# Fitting a nanobody around the tail of an amidase

The target chain ends in a phenylalanine, a bare aromatic ring at the tip of a short loop. That tail, the helix before it and a neighboring loop and strand form the site on our target, an N-acetylmuramoyl-L-alanine amidase from Bacillaceae (possibly just one domain of it). The binder is a 124-residue nanobody. All structures and binding outcomes here are computed, not measured.

Target: MNYNTIIIEIHYSAASRGYKKGAFQLRGRKPEYVALQFWKQINKELSYRAELEKVIVEGDQDITQLVKELEIEEWNKSMNDNLPF

Starting nanobody: QVQLQESGGGLVQAGGSLRLSCAASEHYSLIRILGWFRQAPGKEREFVAAILRYGGKTYYADSVKGRFTISRDNAKRTQYLQMSSLKPEDTAVYYCAAWVPSPSGDPYDLEAYWGQGTQVTVSS

Here is the predicted structure of the unmutated complex.
């Protein structure tokens, strides 16, 4: 399983709804971590103005909530050092 | 574009209480930080309170700690400022604020959106 390739689908909304699909080698990482990195790249390309709608692994595993929770934890941790007020 | 609408302002006697509300009508899911600022006549706008949309960590200006409480209800897309032990010095226009990521290359570069303001007047 360490070199298994998985298919990740990410659905998002920005100015319009969008969808991206990619193949990734896990290399011992958890699927939700790999999906978070994929989402972060998509969001960066959209100037951080996109909303994560859905994350599907292997066509049938909905890990949307796991990925959202990871994103929120990372952001909240970092925001303590970057408060705009 | 985030749109914010305050309510709950008014005239109150010193020592009294008021609860301000601020509803977001669009794009609530983009908001990362919710807050309140205030501006008294002839003074610059000043920070009052903020709350992180997720996790709920709160921040207060020293002048309001222990007297004001910020909260939010994500399901109602609304934030609240409970003001207690009000003083004449709290008289100001109170502005609801929301921060969303700006269209830049830095995810921590936030831009602010503001409500129209609600007047709070505390009489002695």

Numbering runs sequentially along each chain, with no antibody scheme. At the start, the binder's I33, F47, A50 and Y59 gather around the target's terminal F85. Its R32, I33, Y108 and L110 lean on the target's helical W75, while CDR3 also runs along the target's Y48 and R49.

Each step mutates the reference, meaning the best design so far, and is compared with it.

## Step 1: I33V + S104I

For I33V + S104I, predicted binding to the target is lower. In CDR1, I33 packs against the target's W75, M79, P84 and F85, and valine shortens it by a carbon. S104 in CDR3 has no steady partner. The variant yields no reliable pose, and either mutation could be responsible. We keep the starting design.

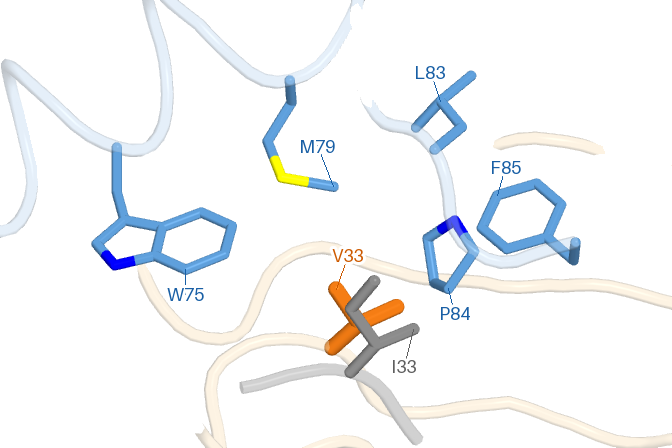
I33V beside the target's W75, M79, P84 and F85, with the old side chain gray, the new one orange and target residues blue. Here and below, any dashes link polar atoms that lie close in one sampled model; some don't hold up in repeat predictions, and the text doesn't count them.

## Step 2: G105L + L110F

G105L + L110F is predicted to be probably looser than the reference. Both sit in CDR3, where G105 makes a backbone hydrogen bond to the target's Y48 and L110 rests on its W75, M79 and P84. Extra bulk could crowd either spot, but no dependable complex emerges to show which. Neither is kept.

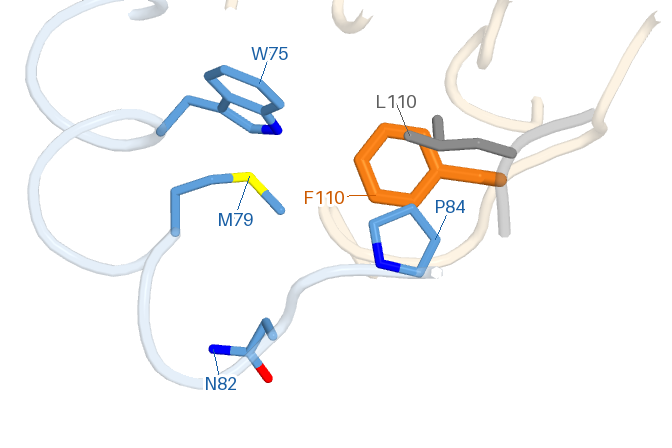
L110F with the target's W75, M79, N82 and P84.

## Step 3: S102T + P107A

Once S102T + P107A is in the sequence, expected affinity drops. In CDR3, S102 only grazes the target's S47 to R49, while P107 lies against its Y48. Losing proline's ring may cost packing and loop stiffness, though the pose is too uncertain to clear the threonine of blame. The reference stands.

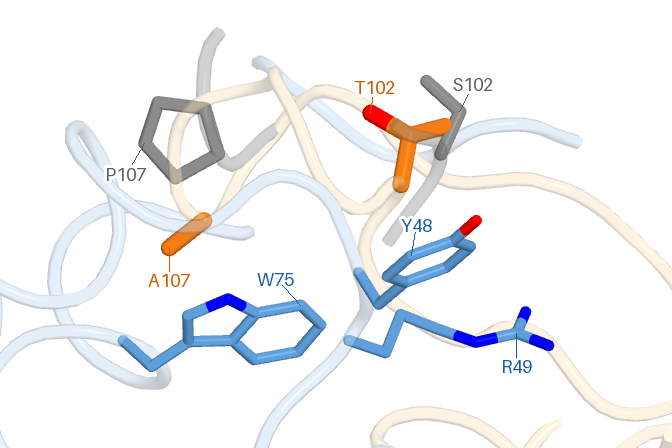
P107A and S102T near the target's Y48, R49 and W75.

## Step 4: Y59F + P101A

Y59F + P101A is computed to be unfavorable for binding. Y59 in CDR2 hydrogen-bonds to the target's N80 and packs on L83 and F85. P101 in CDR3 touches the target's Y48 and bonds to R49 through its backbone. The pair removes a hydroxyl and a backbone restraint, leaves no convincing pose, and is dropped.

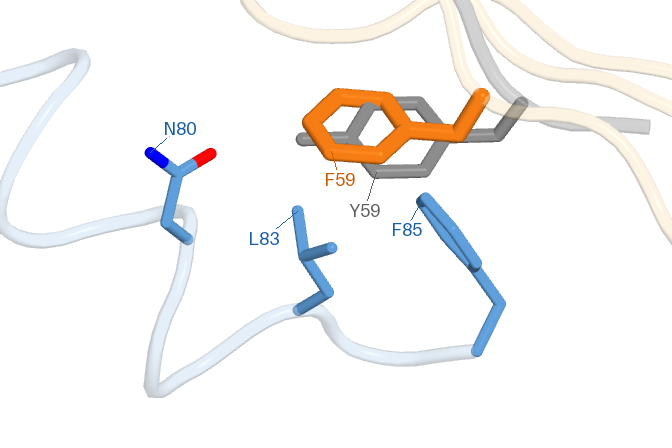
Y59F with the target's N80, L83 and F85.

## Step 5: S29N + S102G

Introducing S29N + S102G leaves predicted affinity about where it was. In CDR1, S29 hydrogen-bonds to the target's E51, which asparagine merely brushes. Position 102 stays marginal as glycine. Elsewhere, the binder's R53 gains a salt bridge to E51 and its R32 bonds to the target's Y48 backbone, while its Y54 and G105 lose backbone hydrogen bonds. These trades may cancel, and the reference stays.

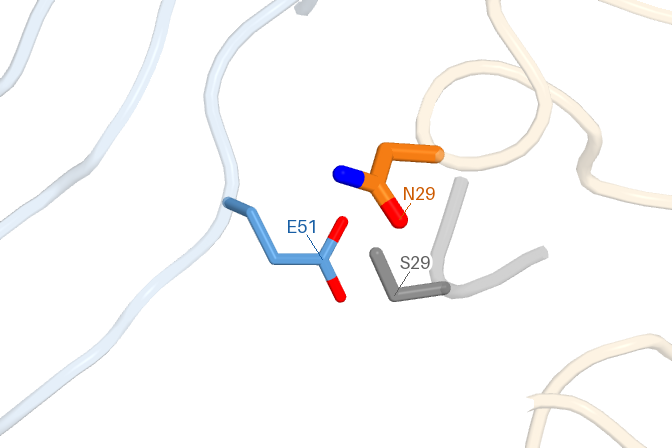
S29N next to the target's E51.

## Step 6: G105F

It seems from the prediction that the G105F variant binds less strongly than the reference. A large ring replaces the glycine whose backbone bonds to the target's Y48, and no trustworthy pose results. Perhaps the loop, as it lies in this design, cannot accommodate the ring. The mutation is set aside.

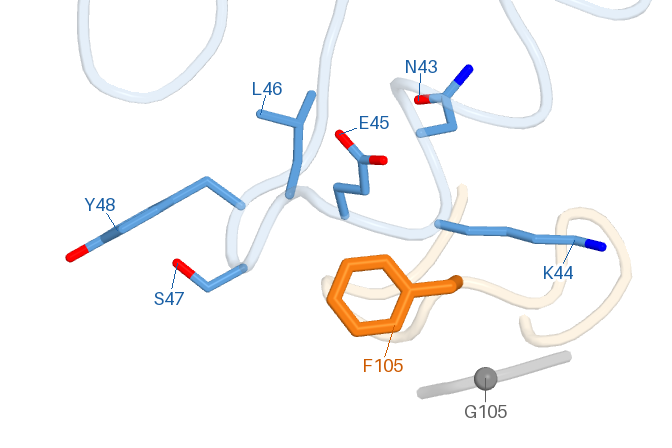
G105F alongside target residues N43 through Y48.

## Step 7: R32K + I33V

For R32K + I33V, predicted binding holds steady. Lysine packs on the target's W75 as arginine did. V33 keeps the target's M79 and F85 but loses W75 and P84, and the binder's framework F37 now reaches F85. The reference is unchanged. Valine is tolerable in this company, which casts suspicion on S104I in step 1.

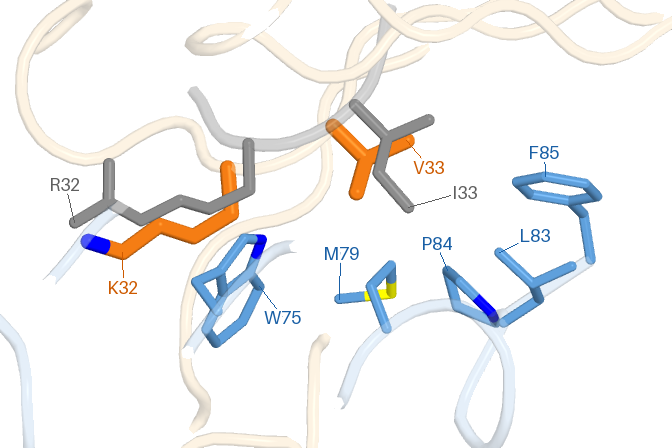
I33V and R32K with the target's W75, M79, L83, P84 and F85.

## Step 8: S104P

S104P is probably looser than the reference, according to the prediction. S104 has no steady target contact, yet with proline the complex cannot be placed confidently. Contacts don't explain this, although the shape of CDR3 may depend on the serine. We keep it.

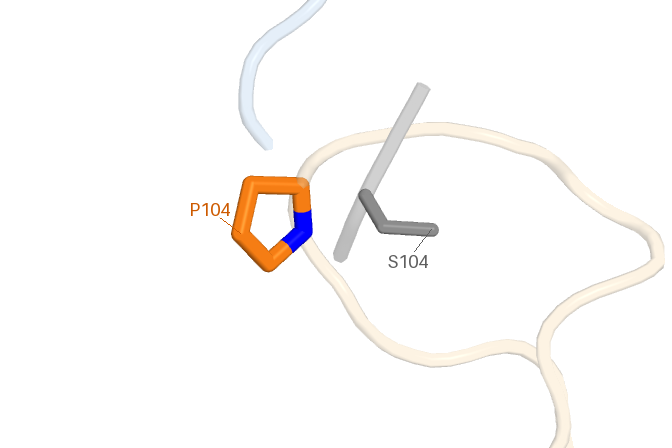
S104P, with no target residue close enough to draw.

## Step 9: G105F + Y108G

With G105F + Y108G in the sequence, expected affinity rises, and the pose shifts. F105 trades glycine's backbone bond to the target's Y48 for packing on K40, N43, R49 and E71. The long side chains of lysine, arginine and glutamate offer carbon surface that suits a ring. Y108 had covered the target's W75, S78, M79 and N82 and hydrogen-bonded to S78, whereas G108 just makes a backbone bond to N82.

The binder's P103 now meets the target's N43. The binder's R32 forms a salt bridge with E71, though it also sits near the target's like-charged R49.

G105F alone lowered predicted binding, so Y108G makes the difference in that background, plausibly by letting CDR3 settle where the ring fits. Y108G is not tested alone. The pair becomes the reference.

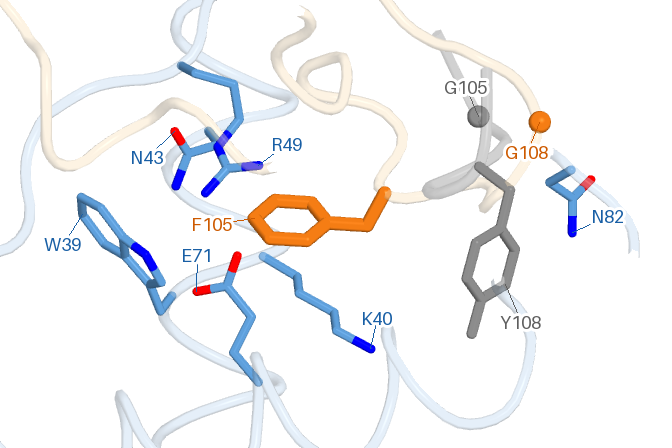
G105F and Y108G, with the old binder laid onto the new pose, among the target's K40, N43, R49, E71 and N82.

## Step 10: Y54W + S104L

Y54W + S104L is computed to be strongly unfavorable for binding. Y54 in CDR2 packs on the target's I72, and S104 now skims its K44. Both replacements are larger and more hydrophobic, and no credible pose survives. Position 104 is suspect again, but the tryptophan may contribute. Both are discarded.

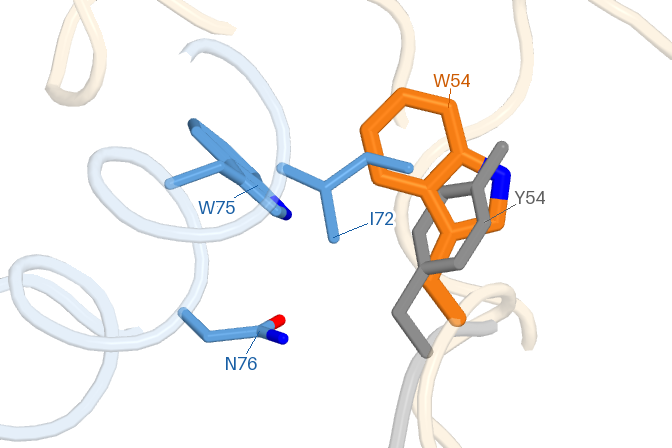
Y54W with the target's I72, W75 and N76.

## Step 11: I33P + P101T

Introducing I33P + P101T sharply lowers predicted affinity. I33 sits against the target's W75, M79 and P84, while P101 also touches W75 and keeps its backbone bond to R49. Moving proline in and out changes backbone preferences at both contacts with the tryptophan, which may explain the lack of a settled pose. The reference stays.

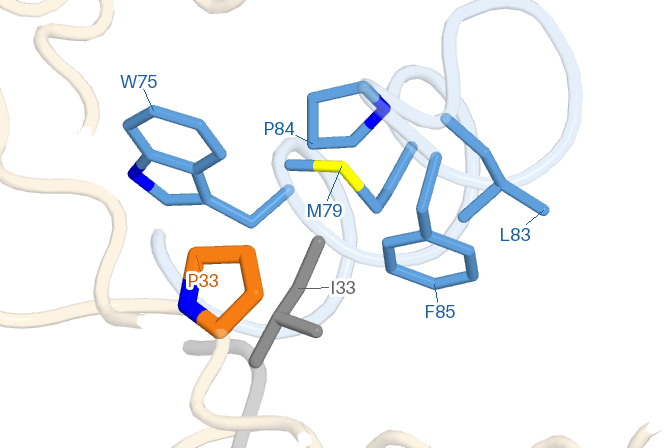
I33P facing the target's W75, M79, L83, P84 and F85.

## Step 12: S104G

The S104G variant appears, in the model, to bind far less strongly than the reference. Serine scarcely touches the target's K44, yet removing its side chain leaves no reliable complex. Smaller, larger and more rigid replacements have now all appeared in weaker predictions, suggesting that serine supports the loop's own conformation. S104 remains.

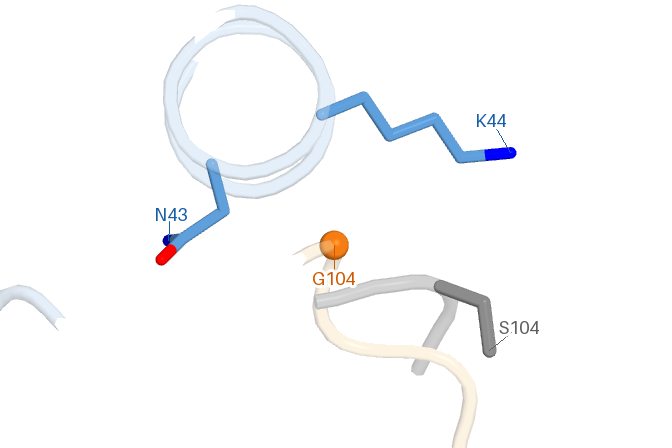
S104G near the target's N43 and K44.

## Step 13: Y59D + W99F

For Y59D + W99F, predicted binding is higher. Y59 packed on the target's L83 and F85, and aspartate retains only L83. In CDR3, position 99 moves from the target's P84 to F85 as it shrinks to phenylalanine. The binder's I33 gains L83 and F85, and its F37 gains F85, while its L52 loses M79 and its L110 loses P84.

Two smaller side chains may let the tail nestle among the binder's hydrophobic residues. Neither mutation can take sole credit, and both enter the reference.

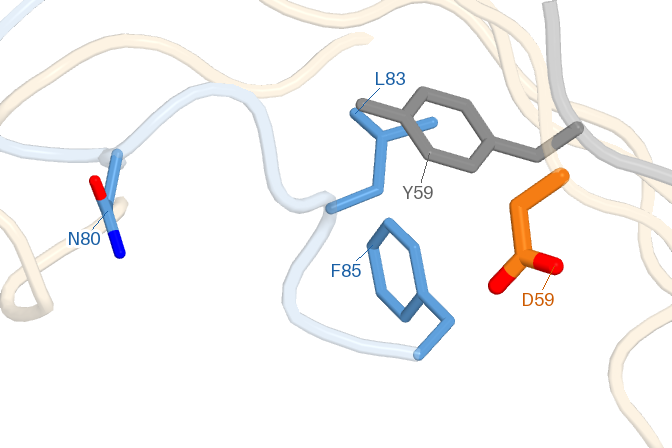
Y59D with the target's N80, L83 and F85.

## Step 14: R32N + L110M

R32N + L110M is predicted to be probably much looser than the reference. R32 packs on the target's W75 and pairs with E71, while L110 now only grazes W75 and P84. Asparagine would relieve repulsion from the target's R49, but it is too short and neutral to replace the salt bridge. That is a plausible cause, though methionine's role is unresolved without a firm pose. Neither is kept.

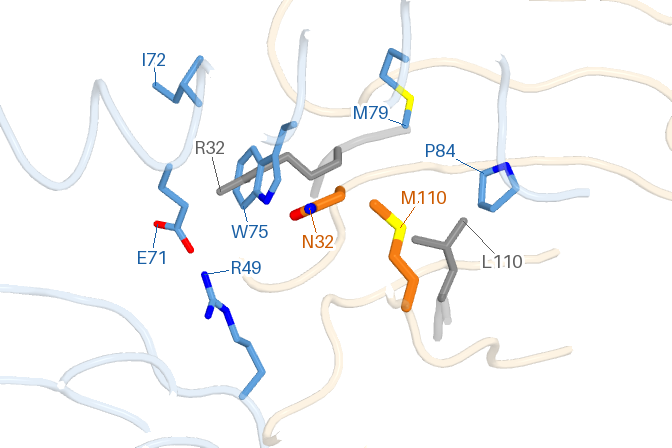
R32N and L110M among the target's R49, E71, I72, W75, M79 and P84.

## Step 15: R53K

Once R53K is in the sequence, expected affinity goes up. This CDR2 position keeps its positive charge and has no steady target contact before or after, so the contacts offer no explanation. K53 joins the reference.

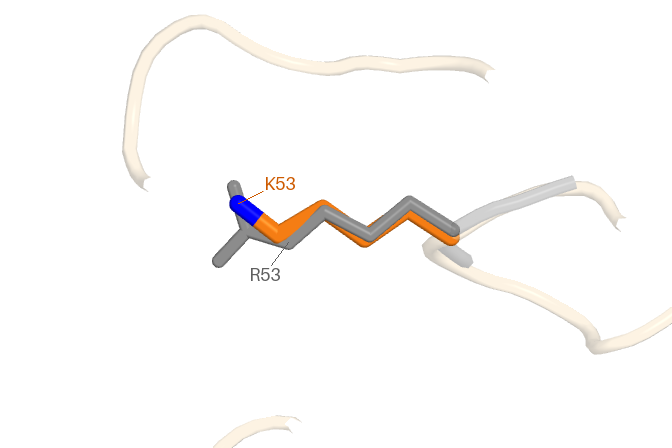
R53K, with no target residue near enough to show.

## Step 16: I31V + E111L

I31V + E111L is computed to be neutral for binding. Position 31 in CDR1 makes no steady target contact as either residue. E111 in CDR3 began with a salt bridge to the target's R49 but no longer has it in the reference, so there is little to lose. Leucine only brushes R49, and the reference stands.

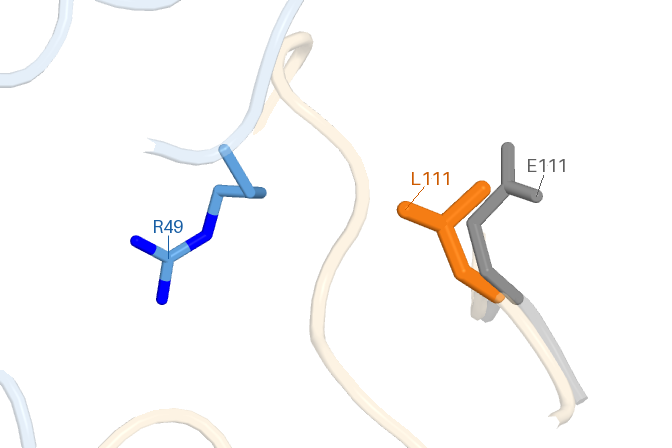
E111L beside the target's R49.

## Step 17: D59N

Introducing D59N keeps predicted affinity about the same. Aspartate packs on the target's L83, whereas asparagine hydrogen-bonds to the F85 backbone. Meanwhile, the binder's K57 loses its bond to the target's D81 backbone. Negative charge at 59 therefore seems dispensable, but with no gain, D59 stays.

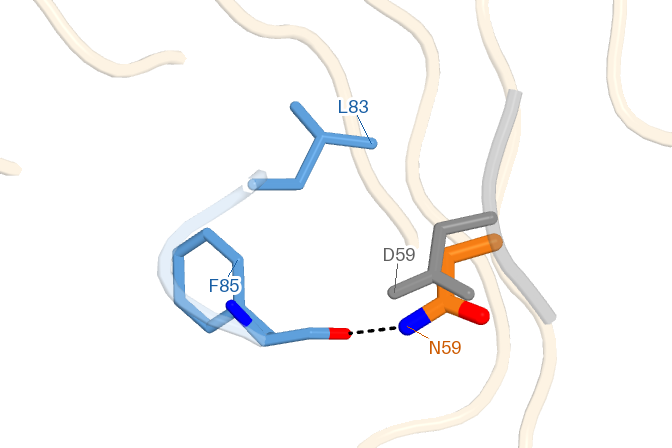
D59N with the target's L83 and F85.

## The resulting design

The best design is the reference from step 15, carrying R53K + Y59D + W99F + G105F + Y108G. Its predicted binding is far better than the starting design's, and its modelled interface is confident.

Final nanobody: QVQLQESGGGLVQAGGSLRLSCAASEHYSLIRILGWFRQAPGKEREFVAAILKYGGKTDYADSVKGRFTISRDNAKRTQYLQMSSLKPEDTAVYYCAAFVPSPSFDPGDLEAYWGQGTQVTVSS

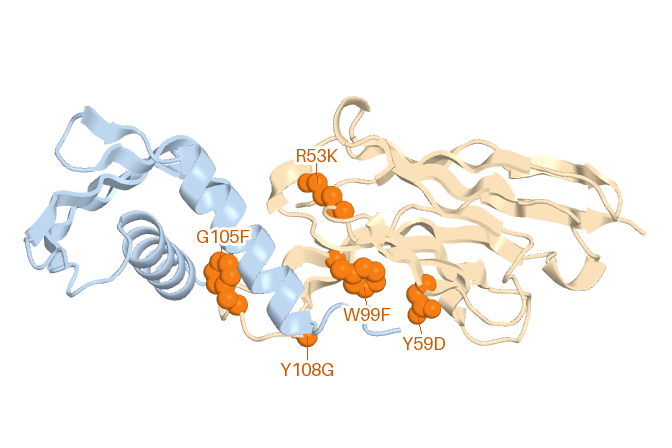
The final complex, with the target pale blue, the binder pale orange and side chains that differ from the start as orange spheres.

## What this target wants

The predictions favor a hydrophobic pocket for the target's terminal F85, lined by the binder's I33, F37, F47, A50 and F99. Phenylalanine at 99 works together with a small polar residue at 59, where aspartate and asparagine do about equally well.

The target's W75 is covered by the binder's R32, I33, L52 and P101. A long, positive side chain appears to suit position 32, where arginine also reaches the target's E71. At the edges, the binder's H27 and S29 hydrogen-bond to the target's E51, and its Y54 rests on I72.

In CDR3, the predictions favor phenylalanine at 105 against the target's K40, N43 and R49, provided glycine accompanies it at 108. They also prefer lysine to arginine at binder position 53, for no visible reason.

They argue against adding bulk at 105 while Y108 remains, and against replacing S104, however idle it looks. Removing P101 or P107, putting proline at 33, shortening R32 to asparagine, enlarging Y54 and replacing L110 also deserve caution, although each was tried only alongside another mutation.